Replacements in a nanobody against a PemK/MazF family toxin

The target was a type II toxin-antitoxin system PemK/MazF family toxin from Campylobacter upsaliensis.

Target sequence: MILTRQGEIWLVNFYPSVGSEIQKLRPAVIVDDDSLATKMQNIRFIIPITSWRDKFDKHKAFIKIDSNQANGLSNTSAFSIKQAKYASLTRFHKKIGFVEQDLIIKLHERFIYFLNPYLKIVDSRFN

Starting nanobody, numbered sequentially along the chain: DVQLQASGGGSVQAGGSLRLSCVASQNLSDFWYMGWYRQVPGSQRERVALILGRVTDYAGSVEGRFTISRDNAKNSIYLQMNNLKPEDSAVYYCRASDDGDYWGQGTQVTVSS

Predicted starting complex, target first:
């Protein structure tokens, strides 16, 4: 059984292994709630990560992340928000790092923007 | 366009060592990961070792005997293969992956008993 936590970055198999051991592994971050995930029969909600391109700058569908020791990424990258999806734990190959909570909150806010851009998130820390 | 050139294969007796090299046409930091795969005729290509940043991953059959490493200055990855066995005989391919997927042409490793 693979143990996973929100904020972990994994190499995930996005390509079906139909009669093949050749897998298409891509990095992705786990963004769903840990306690709710135990009730969802071994799936996690992930956002894929791609190489950064200058055309992504100021584009709402992408959030930039620089590589560092904690996240384990090899290059400056971007979260591809609109490609978020559920994936079975059977597709999770290897944990490579994790990201901090502030970035996870930003990813959540950006995903909610694409669901309903008129939702207003009130940060109670400033009340 | 990404090009990968694998080399370093050859013939050795069981228990011997070989070191494979793979040179990429661009910075290794441009890829999510790189690695080595191998294939015998009539079989599917199988993962041998992967490297991404500081993380490495090995197939169970080679763990403890093979070591993947990288040299960013030379745009190269390596596979040090020790204590070679006849079942390690195969064509070895290097791979680099990002949004695309790139393969080298392969290098033959033959281990005789």
């Amino acid at each position: 059984m693979i143990l996973t936590r929100q904020g972990e970055i994994w190499l995930v198999n996005f390509y079906p292994s139909v009669g093949s051991e050749i897998q298409k592994l891509r990095p992705a971050v786990i963004v769903d709630d840990d306690s709710l995930a135990t009730k969802m029969q071994n799936i996690r909600f992930i956002i894929p990560i791609t190489s950064w391109r200058d055309k992504f700058d100021k584009h709402k569908a992408f959030i930039k992340i620089d590589s560092n020791q904690a996240n384990g990424l090899s290059n400056t990258s971007a979260f591809s928000i609109k490609q978020a999806k559920y994936a079975s734990l059977t597709r999770f190959h290897k944990k490579i790092g994790f990201v901090e909570q502030d970035l996870i909150i930003k990813l959540h806010e950006r995903f909610i923007y694409f669901l309903n851009p008129y939702l207003k998130i009130v940060d109670s820390r400033f009340n | 366009d990404v090009q990968l050139q694998a080399s370093g294969g050859g013939s050795v007796q069981a228990g011997g060592s070989l070191r494979l090299s793979c040179v990429a046409s661009q910075n290794l930091s441009d890829f999510w990961y790189m690695g080595w795969y191998r294939q015998v005729p009539g079989s599917q290509r199988e993962r041998v070792a992967l490297i991404l940043g500081r993380v490495t991953d090995y197939a169970g059959s080679v763990e403890g005997r093979f070591t993947i490493s990288r040299d960013n200055a030379k745009n190269s990855i390596y596979l040090q293969m020790n204590n070679l066995k006849p079942e390690d005989s195969a064509v070895y391919y290097c791979r680099a992956s990002d949004d695309g997927d790139y393969w080298g042409q392969g290098t033959q490793v033959t281990v005789s008993s």

None of these nanobodies was made or assayed, and all structures and binding effects are predictions.

The first variant carried D57Y in the nanobody's CDR2. The starting design had no reliable placement on the target, so D57 had no assignable partners. The variant ranked worse, and with the tyrosine version also unplaced, no contact explained why.

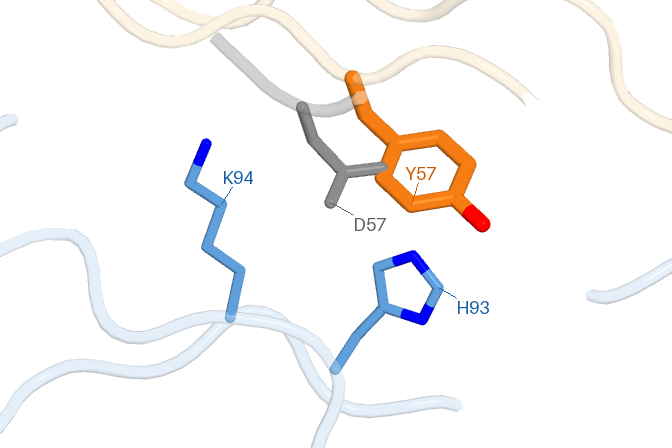
D57Y near target H93 and K94, with the old side chain gray, the new one orange and target residues blue. In every panel, a dashed line is a polar contact in that particular model; the text goes by what most predictions agree on, which may be fewer bonds.

D30Y in CDR1 was paired with R54Q in CDR2, replacing charged residues whose partners were unknown. Computed binding went down. The pose remained uncertain, and the two effects could not be separated.

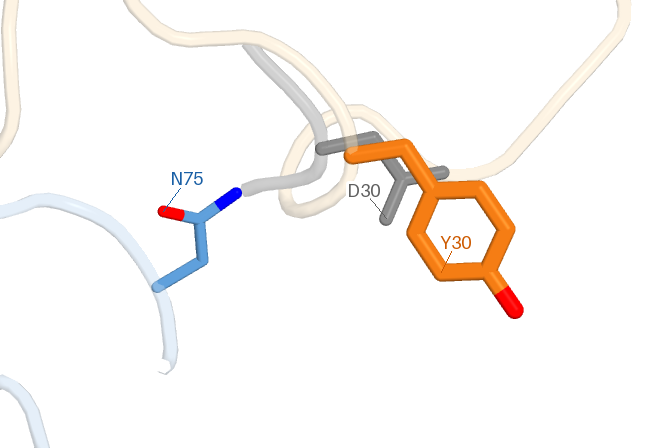
D30Y near target N75.

S29N exchanged a CDR1 serine, also without known partners, for a larger amide. The ranking stayed about the same, no dependable pose emerged, and the starting design remained the current lead.

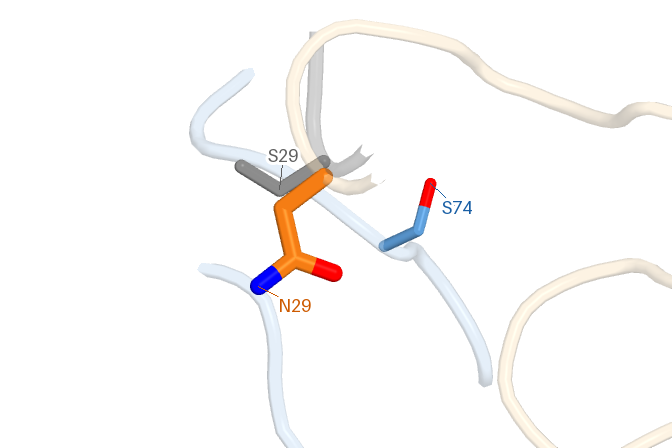
S29N near target S74.

S29G and D57S shortened two side chains of that unplaced design. The pair was predicted to bind more weakly, again with no trustworthy structure to suggest a cause.

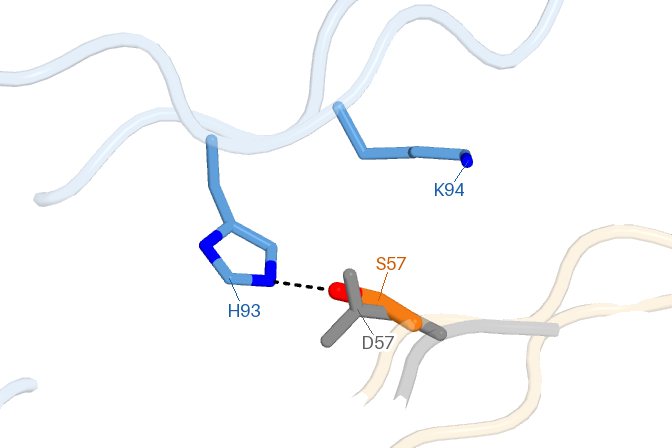
D57S near target H93 and K94.

Y33N replaced a CDR1 tyrosine whose contacts could not be assigned. This variant ranked worse. Losing the ring may have cost packing surface, but the pose was too uncertain to tell.

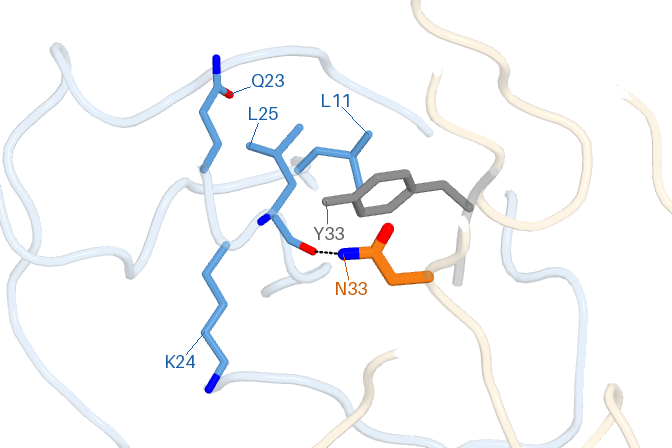
Y33N near target L11, Q23, K24 and L25.

L52I moved the branch point of a CDR2 side chain with no established partners. Computed binding went up, and the variant became the current lead. The nanobody now had a credible pose, with I52 resting against target L11 and I96. Since leucine and isoleucine are the same size, shape probably mattered at this hydrophobic patch.

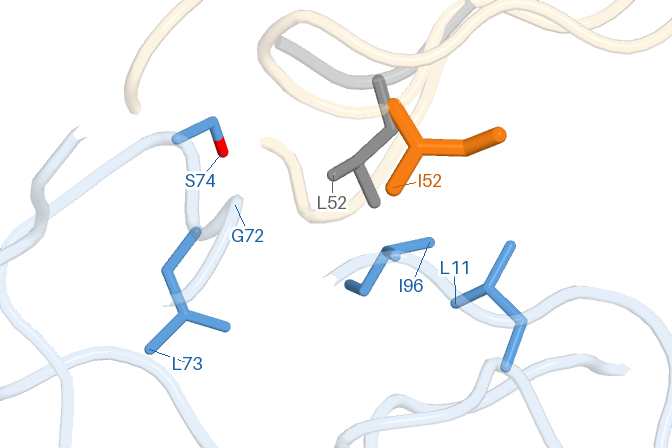
L52I with target L11, G72, L73, S74 and I96.

S97A removed the hydroxyl from a CDR3 serine that only grazed target K24. The variant ranked worse and lost its defined pose. So faint a contact did not account for this, though the hydroxyl may have supported the loop's conformation.

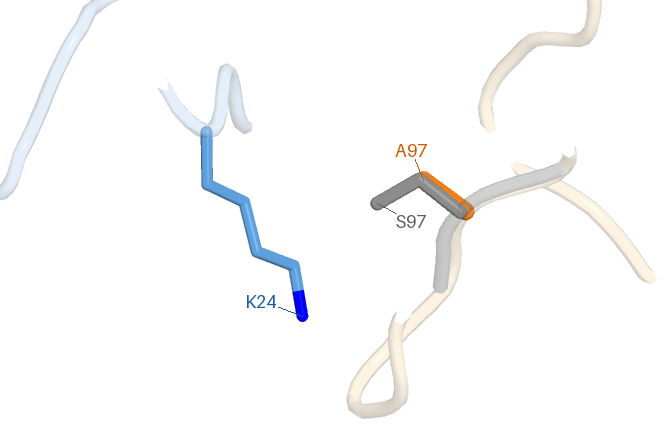
S97A near target K24.

I52E, R54T and D57Q altered CDR2 together. I52 had lain against target L11 and I96, and R54 against target Q69, while D57 had hydrogen-bonded to target H93 and packed against it and K94. The combination was predicted to destabilize the complex greatly, and no convincing pose remained. A charge facing a hydrophobic patch was a plausible cause, but no replacement was isolated.

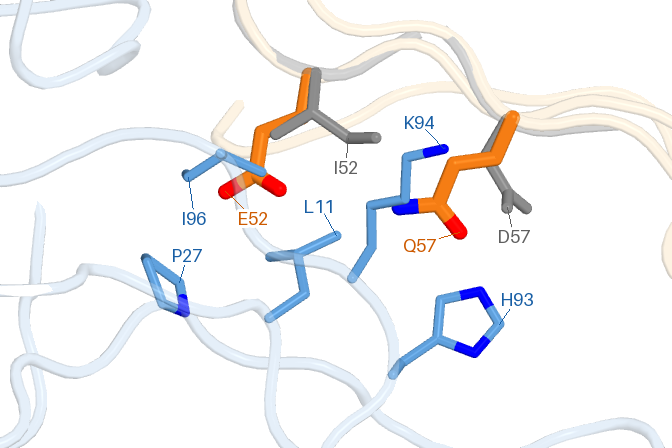
D57Q and I52E, laid onto the earlier design's pose, with target L11, P27, H93, K94 and I96.

V55T put a hydroxyl on a CDR2 residue that leaned on target K94. Computed binding was essentially unchanged, and the current lead stayed. The similarly shaped threonine kept the contact, and nanobody D57 gained a salt bridge to K94 without evident benefit.

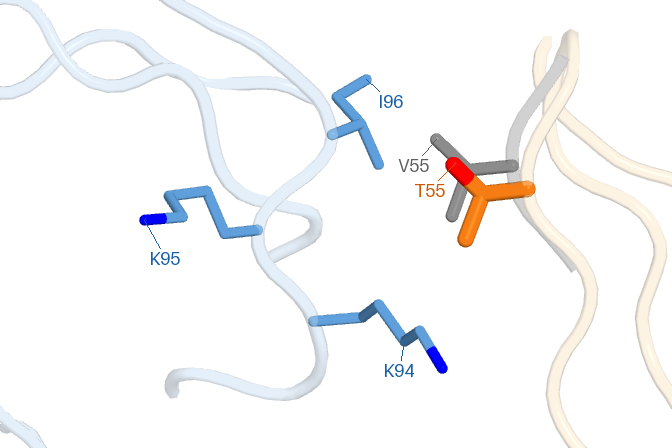
V55T with target K94, K95 and I96.

The next variant combined D30R, V55T and D98N. D30 had brushed target S51 and N75, V55 had packed against target K94, and D98 in CDR3 had scarcely reached target K24. It was predicted to bind more tightly, and all three replacements were carried forward. R30 stayed peripheral, T55 also reached target I96, and N98 formed a backbone hydrogen bond with K24. The salt bridge from nanobody D57 to K94 reappeared. Because V55T alone had been neutral, the gain probably involved one or both of the other replacements.

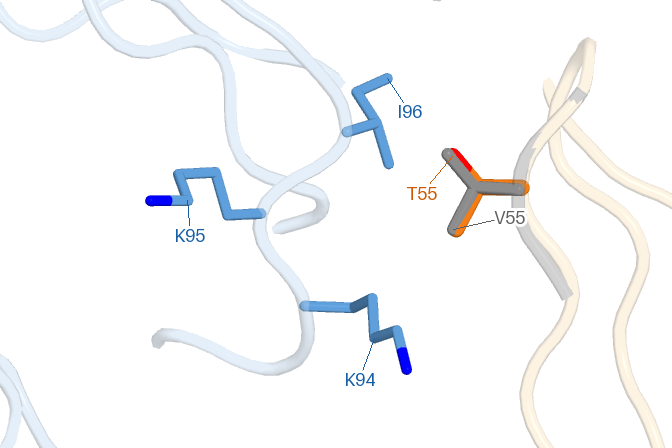
V55T beside target K94, K95 and I96.

S29T, I52L and S97G followed. S29 had made a backbone hydrogen bond with target N75, I52 had covered target L11 and I96, and S97 had grazed target K24. The variant ranked worse. T29 bonded to target S74 instead, L52 traded I96 for target K94, and G97 made no lasting contact. Nanobody R54 gained a hydrogen bond to the backbone of target N68, but nanobody Y33 lost its packing against L11 and its bond to the target L25 backbone, and nanobody R47 no longer packed against target H93. These wider losses suggested a shifted interface, not traceable to any one replacement.

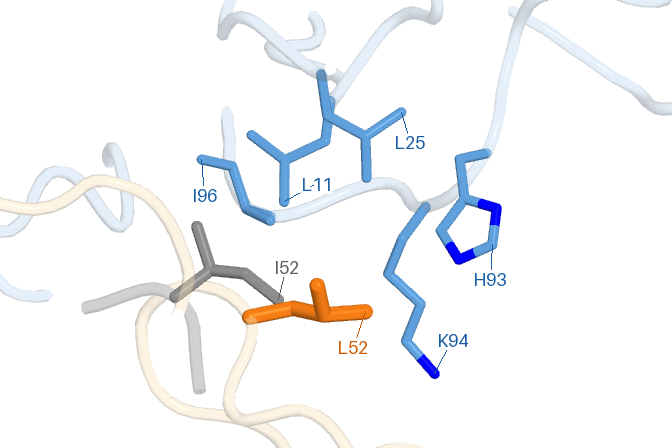
I52L with target L11, L25, H93, K94 and I96.

D99Q replaced a CDR3 aspartate that hydrogen-bonded to target T50 and formed a salt bridge with target R53. Computed binding went down. Q99 kept the bond to T50 and added a backbone hydrogen bond with target K24, but the salt bridge was gone, suggesting that negative charge mattered here.

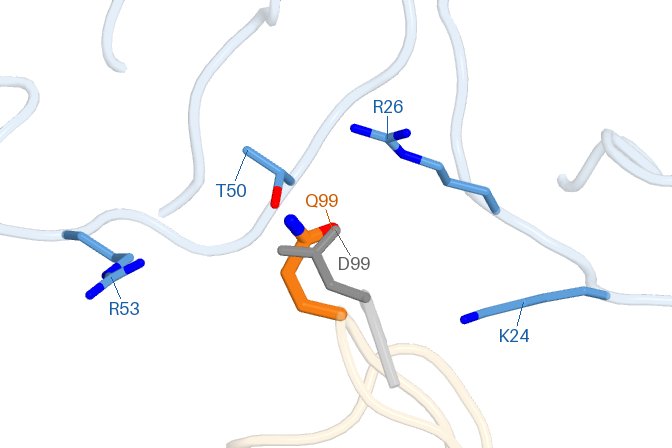
D99Q with target K24, R26, T50 and R53.

D99E lengthened the same aspartate, the partner of target T50 and R53, while keeping its charge. This replacement was predicted to stabilize the complex and joined the current lead. E99 also lacked the salt bridge, so that pairing was dispensable. Like glutamine, it bonded to T50 and K24, but it added hydrogen bonds to target S51, including its backbone. The likely advantage was a carboxylate, a strong hydrogen-bond acceptor, with enough reach to meet S51.

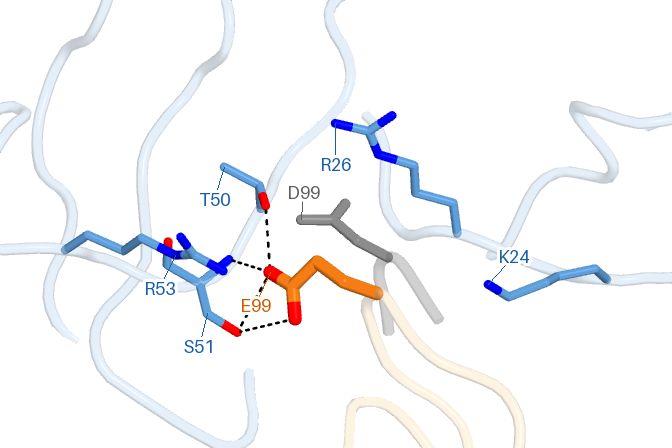
D99E with target K24, R26, T50, S51 and R53.

W32T shrank a CDR1 tryptophan that lay against target R26, P27 and T50. The variant was predicted to bind much more weakly and could no longer be placed reliably. The broad indole ring probably served as an anchor that threonine was too small to supply.

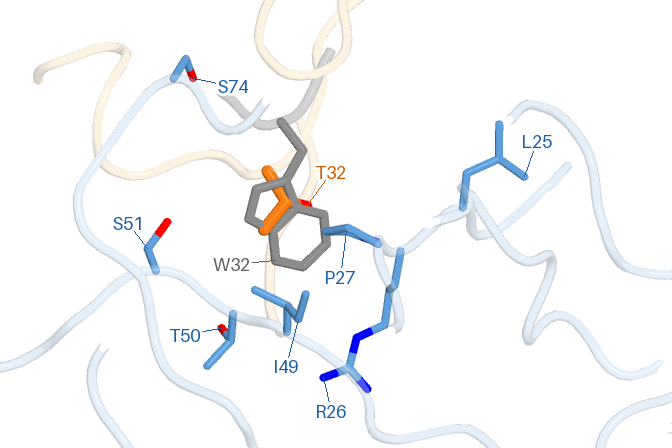
W32T with target L25, R26, P27, I49, T50, S51 and S74.

Y33F came with G100L and D101N in CDR3. Y33 had packed against target L11 and L25 and hydrogen-bonded to the L25 backbone, while G100 had skimmed target K24 and D101 had rested against it. Computed binding went down. F33 kept the packing but lacked the hydrogen bond, and neither L100 nor N101 held a steady contact. Nanobody T55 gained packing against target I96, which apparently did not offset these losses, whose separate costs were unknown.

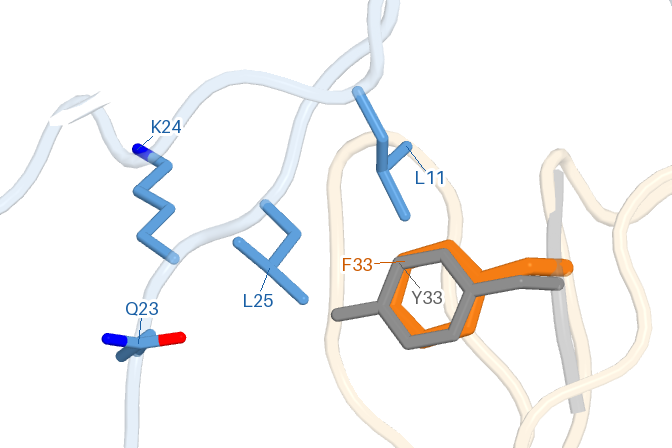
Y33F with target L11, Q23, K24 and L25.

S29N was then paired with I52A. S29 had formed a backbone hydrogen bond with target N75, and I52 had sat against target L11 and I96. The variant ranked far better and became the current lead. N29 made backbone hydrogen bonds with both target S74 and N75. A52 only brushed the hydrophobic patch, but nanobody L50 now packed against L11, and T55 against I96. Nanobody R54 left target Q69, and nanobody T56 lost a backbone hydrogen bond with target K94. The smaller residue may have let its neighbors settle onto the patch. However, S29N had been tried alone only in the unplaced starting design, so the credit could not be divided.

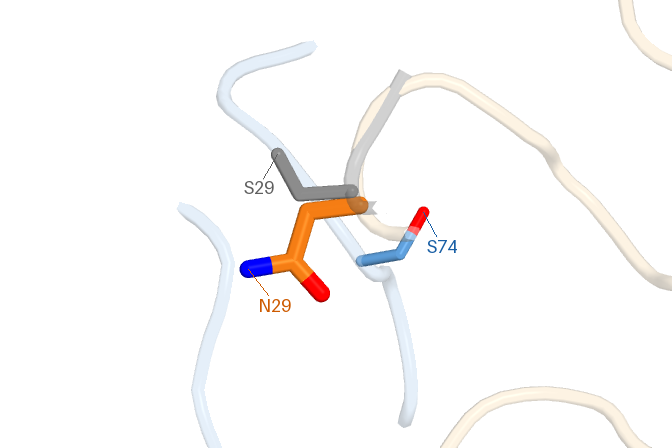
S29N with target S74.

S97A was tried in this new background, where the serine still made only glancing contact with target K24. It was predicted to destabilize the complex severely, and the pose again became unreliable. The contacts offered no explanation, although the repeated result pointed to a structural role within CDR3.

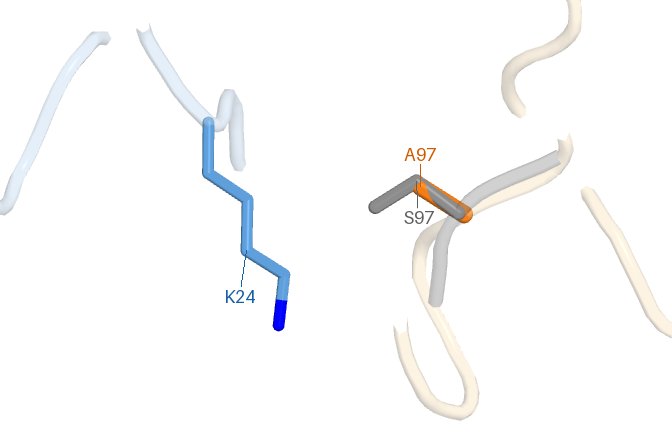
S97A, laid onto the earlier design's pose, near target K24.

The best design carried S29N, D30R, L52A, V55T, D98N and D99E. It ranked far better than the start, and its interface was predicted with confidence.

Final sequence: DVQLQASGGGSVQAGGSLRLSCVASQNLNRFWYMGWYRQVPGSQRERVALIAGRTTDYAGSVEGRFTISRDNAKNSIYLQMNNLKPEDSAVYYCRASNEGDYWGQGTQVTVSS

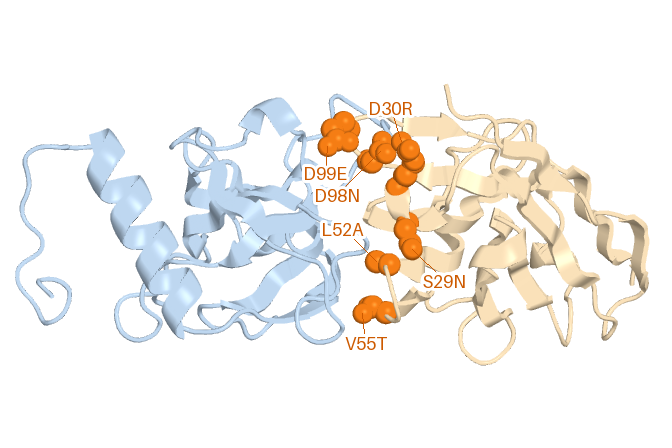
The final complex, with the target pale blue, the nanobody pale orange and side chains that differ from the start as orange spheres.

The predictions favored aromatic anchors in the nanobody's CDR1: W32 against target R26 and P27, and Y33 against target L11 and L25, with its hydroxyl available to the L25 backbone. Nearby, nanobody N29 and F31 made backbone hydrogen bonds to the target loop holding S74 and N75. In CDR2, the preferred arrangement had alanine at 52, with L50 and T55 covering target L11 and I96, and an acidic D57 facing target H93 and K94. In CDR3, the predictions favored serine at 97 and a long acidic side chain at 99 for target T50 and S51, while nanobody R95, N98 and D101 engaged target Q23 and K24. The framework, never varied, placed Y37, R45 and W103 against target I22, Q44 against target S20, and R47 against H93.

The clearest things to avoid, by these predictions, were shrinking nanobody W32 or Y33, removing the S97 hydroxyl, and neutralizing position 99. Replacing D57 also fared poorly whenever it was tried, and a charge or leucine at 52 looked unfavorable, though much of that evidence came from combined replacements.